Refining a minibinder against a Pseudoalteromonas tunicata orphan protein

The target is an orphan protein from Pseudoalteromonas tunicata, possibly just one domain of it.

Target sequence: MERDVKTRDKEEIYEKGLTLALSGYQLIEASLKLYLRNYFNIARYLISDQLYFGFDGKDYDNAPLGKLVSVFAKTCPDNNLVSELKAEISHRNHIAHQAALNLYRKEPLPKEQFSELSDEIENHSRNITSLLSRLNEINQQLKSRFE

Starting binder sequence: KKDKKKNYKKLAKKAKKFGEILEDLAEILEDSDDDDDDDDDDDDRRRRRRFYSELIQRKNLLDNILAQMAEAEIDARRDR

Predicted starting complex, target first:
């Protein structure tokens, strides 16, 4: 099936949206690792005079995203952020599957389908960016409050 | 010290990958908005603009994450 220029443009826009969304999960991982390092360092400093504190944020440097979120949920009092983070991360495998389908597709999709797919991925990417902004703020607040 | 150096290298590698993604998406946005002004082109142009705006936000967030990790490495060396 032959593609015209406008169909190819829509396909490329969708492909870049998929890349933007998927790379955002990697940034969430980095932000969570930073948070856990700071959190456990502060906790150790605050209680080391009283109790041995053996937890170390470095233990999570190689943890998968799901584990990072699980530990974060026990350290962050913002239940809404935790819920939203879990909800968006649950879509990671779906988005990765869509990227694989897009990469290996042999027949082009109708233009209208690319528009619908791009709407979906844009929504996820925007949610991820919002989560990253909130994680960045929490990391800055954590440092400033206990420095 | 060796573990701290590995973490920085991993994050620097991610930053390089994100920079490549940003450059690829900028190329899409730099594609000439040729003189074809139908409704489909307006929707595509609006979506490209929204993605470009999000890319700028992602770059700023990445820069902030890197700065905070560099600060964390300095604080760990001082050891309070």
């Amino acid at each position: 099936m032959e593609r015209d220029v406008k169909t190819r443009d829509k396909e490329e826009i969708y492909e870049k949206g998929l890349t933007l969304a998927l790379s955002g999960y990697q940034l969430i991982e980095a932000s969570l690792k930073l948070y856990l390092r700071n959190y456990f360092n502060i906790a150790r400093y605050l209680i080391s005079d009283q109790l041995y504190f053996g937890f170390d944020g470095k233990d999570y440097d190689n943890a998968p995203l799901g584990k990072l979120v699980s530990v974060f949920a026990k350290t962050c009092p913002d239940n809404n952020l935790v819920s939203e983070l879990k909800a968006e991360i649950s879509h990671r495998n779906h988005i990765a599957h869509q990227a694989a389908l897009n990469l290996y597709r042999k027949e082009p999709l109708p233009k209208e389908q690319f528009s619908e797919l791009s709407d979906e991925i844009e929504n996820h990417s925007r949610n991820i960016t919002s989560l990253l902004s909130r994680l960045n703020e929490i990391n800055q607040q954590l440092k400033s409050r206990f420095e | 010290k060796k573990d701290k150096k590995k973490n920085y290298k991993k994050l620097a590698k991610k930053a390089k990958k994100f920079g490549e993604i940003l450059e690829d998406l900028a190329e899409i946005l730099e594609d000439s908005d040729d003189d074809d002004d139908d409704d489909d082109d307006d929707d595509d142009r609006r979506r490209r603009r929204r993605f470009y705006s999000e890319l700028i936000q992602r770059k700023n967030l990445l820069d902030n994450i890197l700065a905070q990790m560099a600060e964390a490495e300095i604080d760990a060396r001082r050891d309070r």

The 80-residue binder has two helices joined by an acidic loop. Helix 1 lies along the target's Lys16, Thr19, Leu27 and Ala30. Helix 2 runs from the target's Ile13 and Glu122, past Leu20 and Thr129, to Asn136 and Lys143. Every structure and effect described here comes from computational prediction, with nothing measured. Each step mutates the parent, meaning the best design so far. Mutated residues always belong to the binder, and the partners they touch belong to the target.

1. Arg47His and Arg50Lys alter two arginines in helix 2. Arg47 rests on the target's Ile13 and Ser118 and forms salt bridges with Asp119 and Glu122, while Arg50 also pairs with Glu122. The predicted interface is far worse than the parent's, and both mutations are dropped. No reliable pose emerges. Histidine is shorter than arginine and mostly neutral, so it may reach this acidic patch poorly, but the lysine could also contribute.

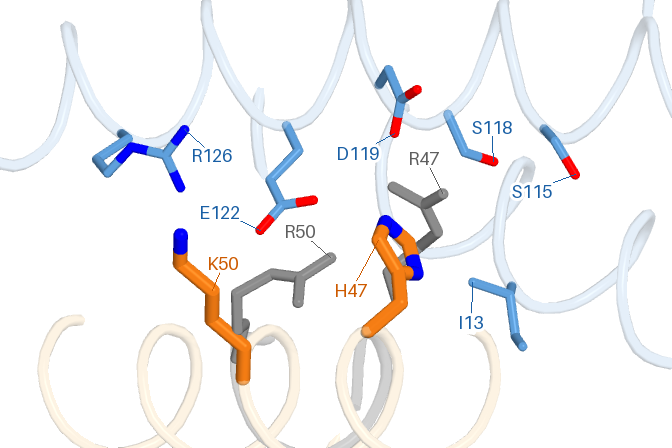
Arg47His and Arg50Lys laid onto the parent's pose near target Asp119 and Glu122, with old side chains gray, new ones orange and target residues blue. Only one of the repeated predictions is pictured each time, with dashes for its possible hydrogen bonds; some don't hold up in repeat predictions, and the text doesn't count them.

2. Arg47His returns with Lys10Leu, which replaces a helix 1 residue hydrogen bonded to the target's Asn62. Predicted association deteriorates sharply, so the parent stays. Again the binder cannot be placed with confidence. Histidine is the common suspect in both setbacks, though it is never tested alone.

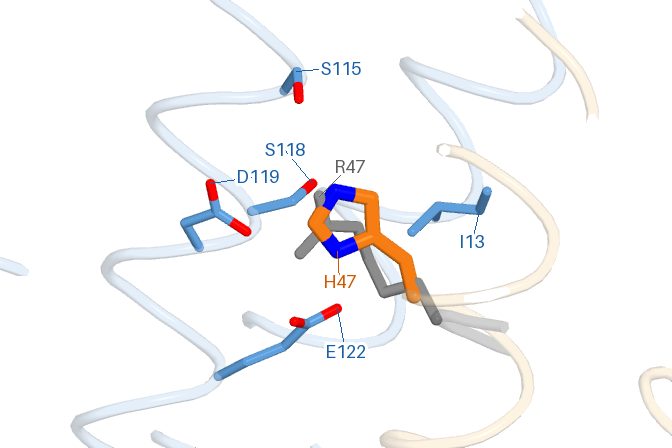
Arg47His beside target Ile13, Ser118, Asp119 and Glu122.

3. Asp36Gln changes a loop residue paired with the target's Lys6. In helix 2, Phe51Tyr changes a ring lying on Ile13, Gly17, Leu20 and Glu122, and Ala72Glu a residue grazing Asn38. The variant is predicted to be on par with the parent and is not kept. Tyr51 preserves the ring's contacts, Glu72 only brushes the target, and loop salt bridges to Lys6 and Lys111 vanish. Those exposed pairings probably contribute little.

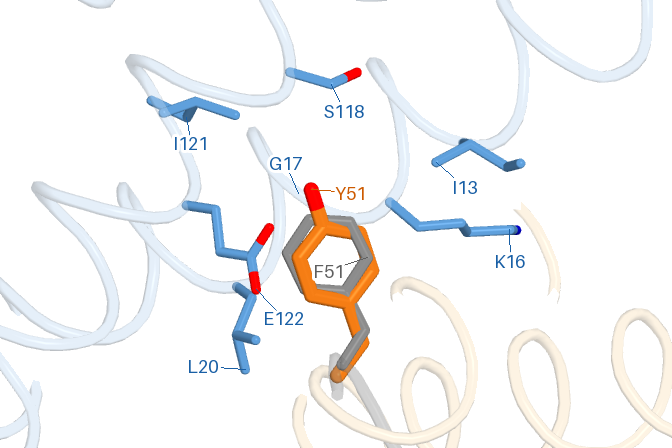
Phe51Tyr against target Ile13, Gly17, Leu20 and Glu122.

4. Ile28Asp replaces a helix 1 contact with the target's Lys16. In helix 2, Leu61Ser replaces a residue touching Leu132, Ser133 and Asn136, and Gln68Leu one that touches Leu34 and hydrogen bonds to Asn136. Computationally, the variant binds comparably to the parent, which is retained. Asp28 gains a salt bridge to Lys16, and Leu68 lies against Leu34, Asn139 and Gln140, but Ser61 reaches only Leu132. Gains and losses may cancel.

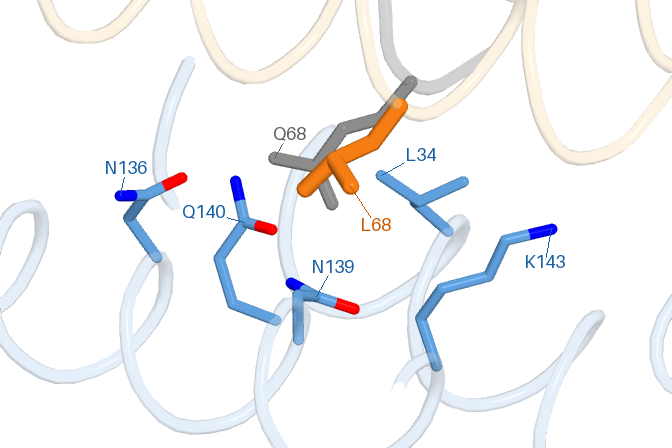
Gln68Leu among target Leu34, Asn136, Asn139 and Gln140.

5. Ile28Glu, on its own, replaces the isoleucine resting on the target's Lys16. The modelled complex strengthens, and this variant becomes the parent. Glu28 forms a salt bridge with Lys16, and the binder's Asp40 gains one with the target's Lys10. Giving Lys16 an opposite charge plausibly outweighs coming close to the target's like-charged Glu12.

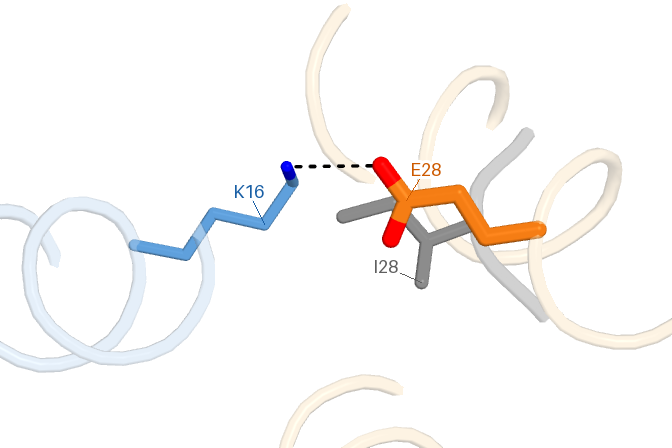
Ile28Glu beside target Lys16, with the old binder laid onto the new pose.

6. Arg47Gln, Asn64Gln and Ile65Leu all fall in helix 2. Arg47 holds its salt bridges to the target's Asp119 and Glu122, Asn64 grazes Asn136, and Ile65 skims Leu27, Ala30, Ser31 and Leu34. The predicted interface improves, and all three are carried forward. Gln47 stays on Ile13 and Ser118 and hydrogen bonds to Glu122, Leu65 settles against Ser31, and Gln64 still makes only slight contact. The credit cannot be divided, but position 47 evidently needs no positive charge. If histidine caused the earlier trouble, its rigid ring is a likelier reason than its neutrality.

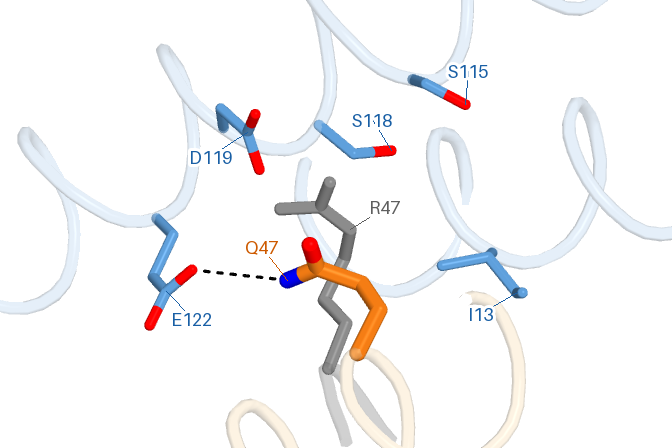
Arg47Gln near target Ile13, Ser118 and Glu122.

7. Ser32Glu changes a helix 1 residue just within reach of the target's Lys16, and Leu61Ser shortens a side chain lying on Thr129, Leu132 and Ser133. Predicted association deteriorates greatly, and both are discarded. Glu32 finds no lasting partner, while Ser61 keeps only a backbone hydrogen bond to Asn136. Lost nonpolar packing is a plausible cause, although the same serine was tolerated in step 4, where other mutations may have compensated.

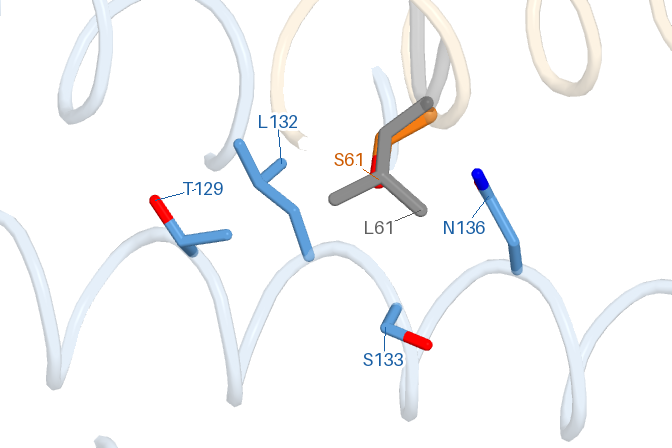
Leu61Ser facing target Thr129, Leu132, Ser133 and Asn136.

8. Asn7Phe and Leu29Gln replace helix 1 contacts with the target's Arg37 and Lys16, respectively. Arg58Tyr replaces a central helix 2 residue that lies on Leu20 and Leu27 and hydrogen bonds to Ser125, Thr129 and the backbone of Leu20. The variant is predicted to be a far poorer binder, so the parent stands. It has no dependable pose. Tyrosine probably cannot reproduce arginine's several hydrogen bonds, though any of the three mutations could be involved.

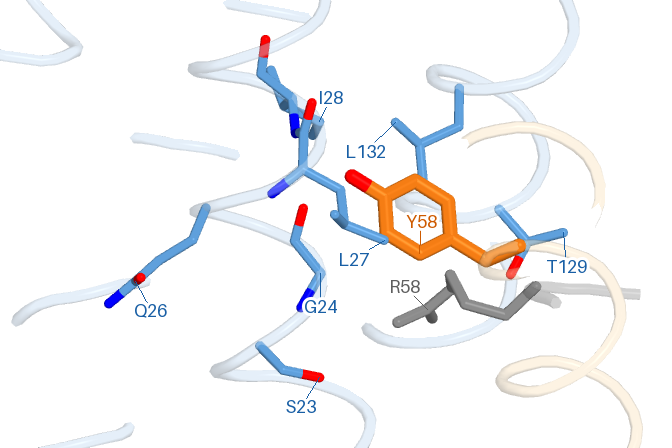
Arg58Tyr laid onto the parent's pose near target Leu27, Thr129 and Leu132.

9. Glu54Lys and Ala72Tyr alter helix 2. Glu54 fits among the target's Leu20, Ser125, Arg126 and Thr129, hydrogen bonding to Thr129 and the backbone of Arg126, whereas Ala72 hardly reaches Leu34 and Asn38. Computationally, the variant binds far less favorably and is set aside. Its placement is uncertain. A positive charge beside Arg126 could be repelled, or the bulky tyrosine could crowd the interface's edge.

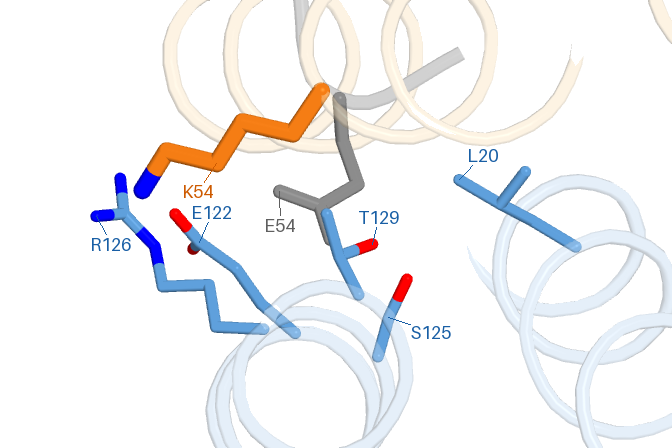
Glu54Lys laid onto the parent's pose near target Ser125, Arg126 and Thr129.

10. Asn7Ser shortens the residue touching the target's Arg37, Leu25Arg replaces a helix 1 contact with Lys16 and Leu20, and Arg58Gln alters the central hydrogen bond donor. The modelled complex weakens, and the parent is unchanged. Ser7 loses touch, and Arg25 trades its packing for a salt bridge to Glu12. Gln58 still bonds to Thr129, but no longer to Ser125 or the Leu20 backbone. The new salt bridge apparently does not repay these losses.

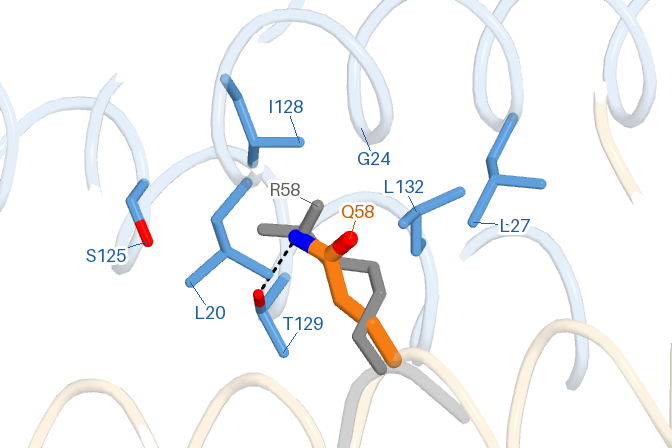
Arg58Gln among target Leu20, Ser125, Thr129 and Leu132.

11. Asn7Gln and Tyr8Gln change the start of helix 1, where both residues touch the target's Arg37, and Tyr8 also lies on Leu34 and hydrogen bonds to Asn38. Gln57Thr changes a helix 2 contact with Thr129. The predicted interface is worse, and none is kept. Thr57 maintains its contact, but Gln7 only brushes the target and Gln8 holds no steady contact, which suggests this end of helix 1 loses its grip.

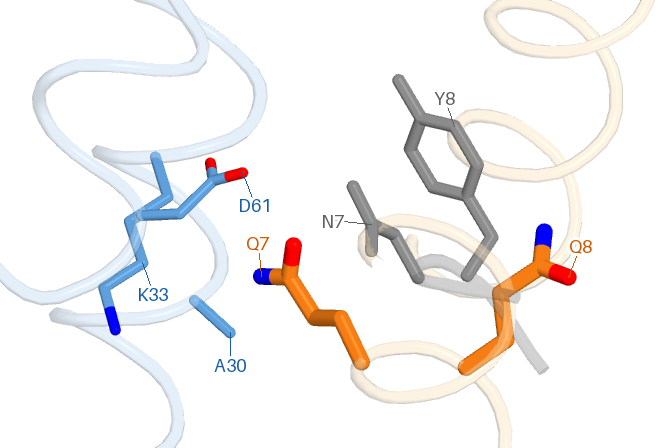
Asn7Gln and Tyr8Gln with target Ala30, Lys33 and Asp61, the old binder laid onto the new pose.

12. Tyr8Thr replaces the same ring on the target's Leu34 and Arg37, and Ile21Ser changes a helix 1 residue grazing Thr19. Predicted association deteriorates, so the parent remains. Neither new side chain keeps a stable contact. Since Ile21 touches so little, this result and the previous one point toward Tyr8, whose ring offers both a broad surface and a hydrogen bonding tip.

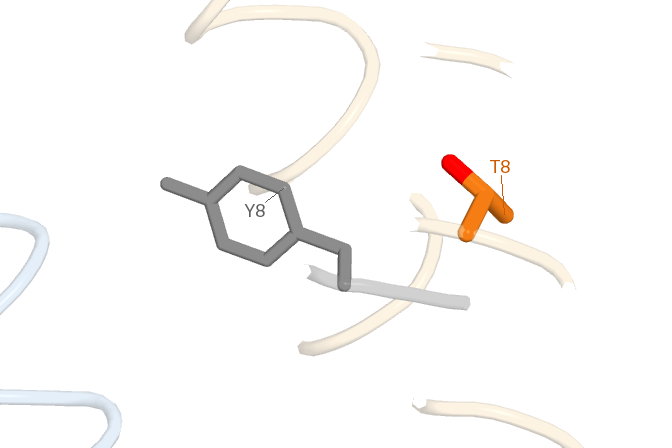
Tyr8Thr with the old binder laid onto the new pose, and no target residue close enough to draw.

13. Phe18Ile replaces a helix 1 ring lying on the target's Ser23, Gln26 and Leu27. Gln68Leu replaces a residue that now hydrogen bonds to the backbone of Asn136. The variant is predicted to be a better binder and becomes the parent. Ile18 retains Gln26 and Leu27, while Leu68 spreads over Asn136, Asn139 and Gln140. Leucine may gain by covering the carbon atoms of these polar side chains, but neither mutation is isolated.

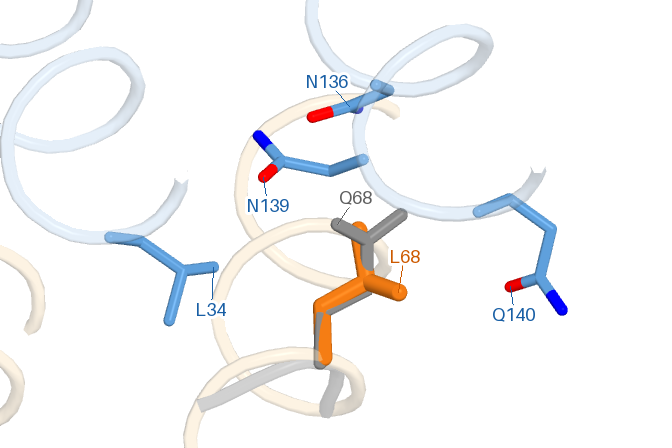
Gln68Leu against target Asn136, Asn139 and Gln140.

14. Asp39Gly removes a loop side chain with no steady partner on the target. Computationally, the variant binds comparably to the parent and is not adopted. Glycine makes no lasting contact either, so this position seems to matter little to the interface.

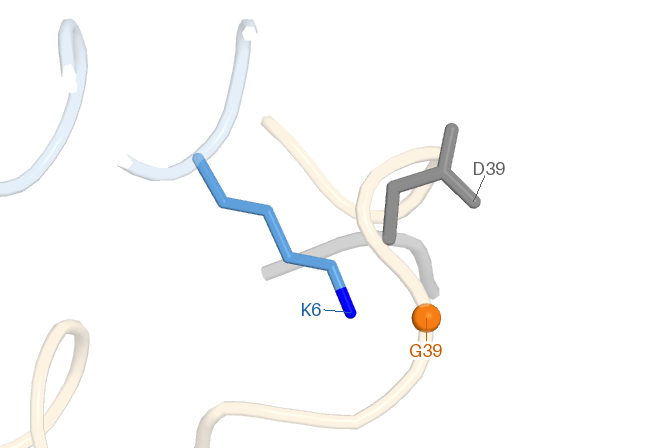
Asp39Gly with target Lys6.

15. Asn7Ala removes a side chain that touches the target's Arg37 and hydrogen bonds to Asp61. Arg58Phe replaces the arginine bonded to Leu20, Ser125 and Thr129, and Leu61Ser the leucine on Thr129, Leu132 and Ser133. The modelled complex weakens, and the parent stays. Ala7 loses contact, Ser61 keeps only its backbone bond, and Phe58 lies on Leu20, Ser23, Gly24, Leu27 and Leu132 without hydrogen bonding. The pose shifts, and the binder's Tyr8 loses its packing on the target's Leu34 and Arg37.

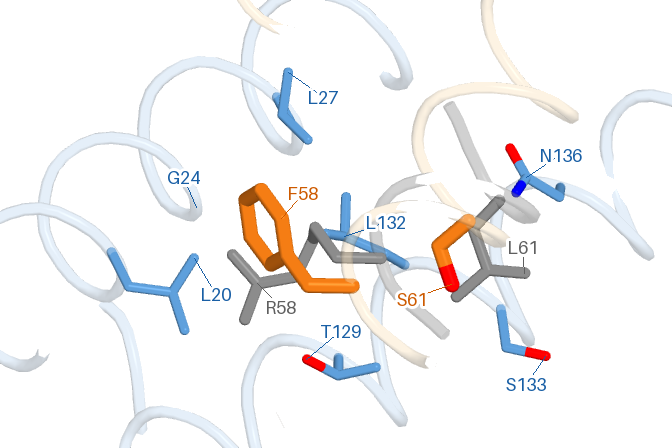
Arg58Phe and Leu61Ser near target Leu20, Leu27, Thr129 and Leu132.

16. Arg58Phe and Leu61Ser replace the same two central contacts, now with Ala72Glu at the residue skimming the target's Leu34 and Asn38. The predicted interface is worse, and the variant is dropped. Phe58 and Ser61 behave as before, Glu72 just grazes Lys143, and the pose again shifts at the expense of the binder's Tyr8. The recurrence with Asn7 intact implicates the shared pair, suggesting that an aromatic ring cannot offset the lost hydrogen bonds and leucine packing.

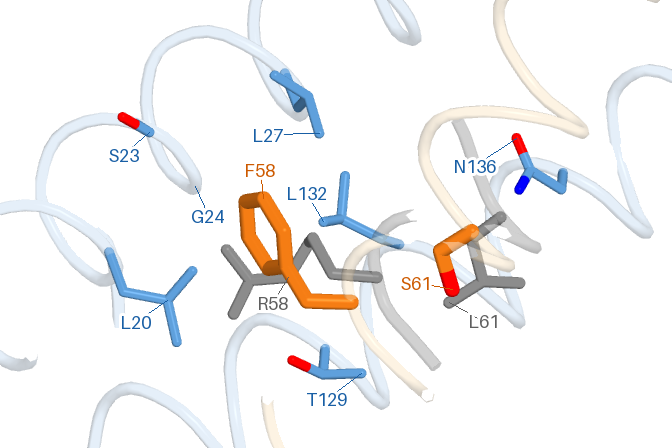
Arg58Phe and Leu61Ser near target Leu20, Ser23, Leu27 and Leu132.

The best design comes from step 13 and carries Phe18Ile, Ile28Glu, Arg47Gln, Asn64Gln, Ile65Leu and Gln68Leu. It is predicted to bind far better than the starting design, with a confidently modelled interface.

Final binder sequence: KKDKKKNYKKLAKKAKKIGEILEDLAEELEDSDDDDDDDDDDDDRRQRRRFYSELIQRKNLLDQLLALMAEAEIDARRDR

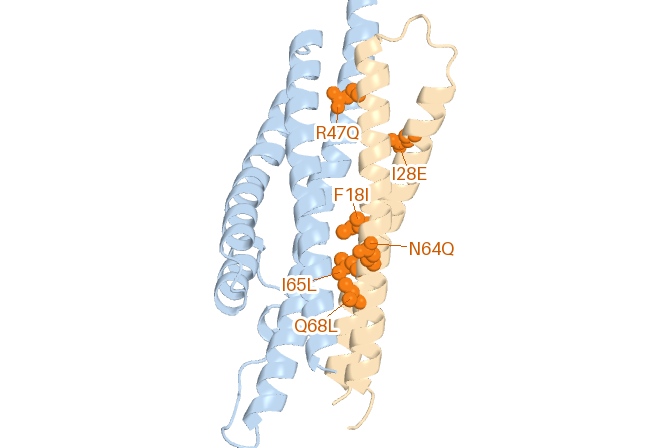
The final complex, with the target pale blue, the binder pale orange and side chains that differ from the start as orange spheres.

For this target, the predictions favor a helix 2 core that combines packing with hydrogen bonds. The binder's Arg58 reaches the target's Leu20, Ser125 and Thr129, Glu54 sits beside Arg126, Leu61 covers Leu132, and an aromatic ring at 51 covers Ile13 and Gly17. On helix 1, they favor Tyr8 against the target's Leu34 and Arg37, a nonpolar residue at 25, and glutamate at 28 facing Lys16, the only gain shown by a single mutation. Glutamine at 47 and 64, leucine at 65 and 68, and isoleucine at 18 are supported in combination, while the loop positions tried appear forgiving.

The predictions disfavor designs with histidine at 47, lysine at 54, smaller polar residues at 8, or any tested replacement of Arg58, and they mostly disfavor serine at 61. Because those mutations always come with others, the cautions are strongest where the setback recurs.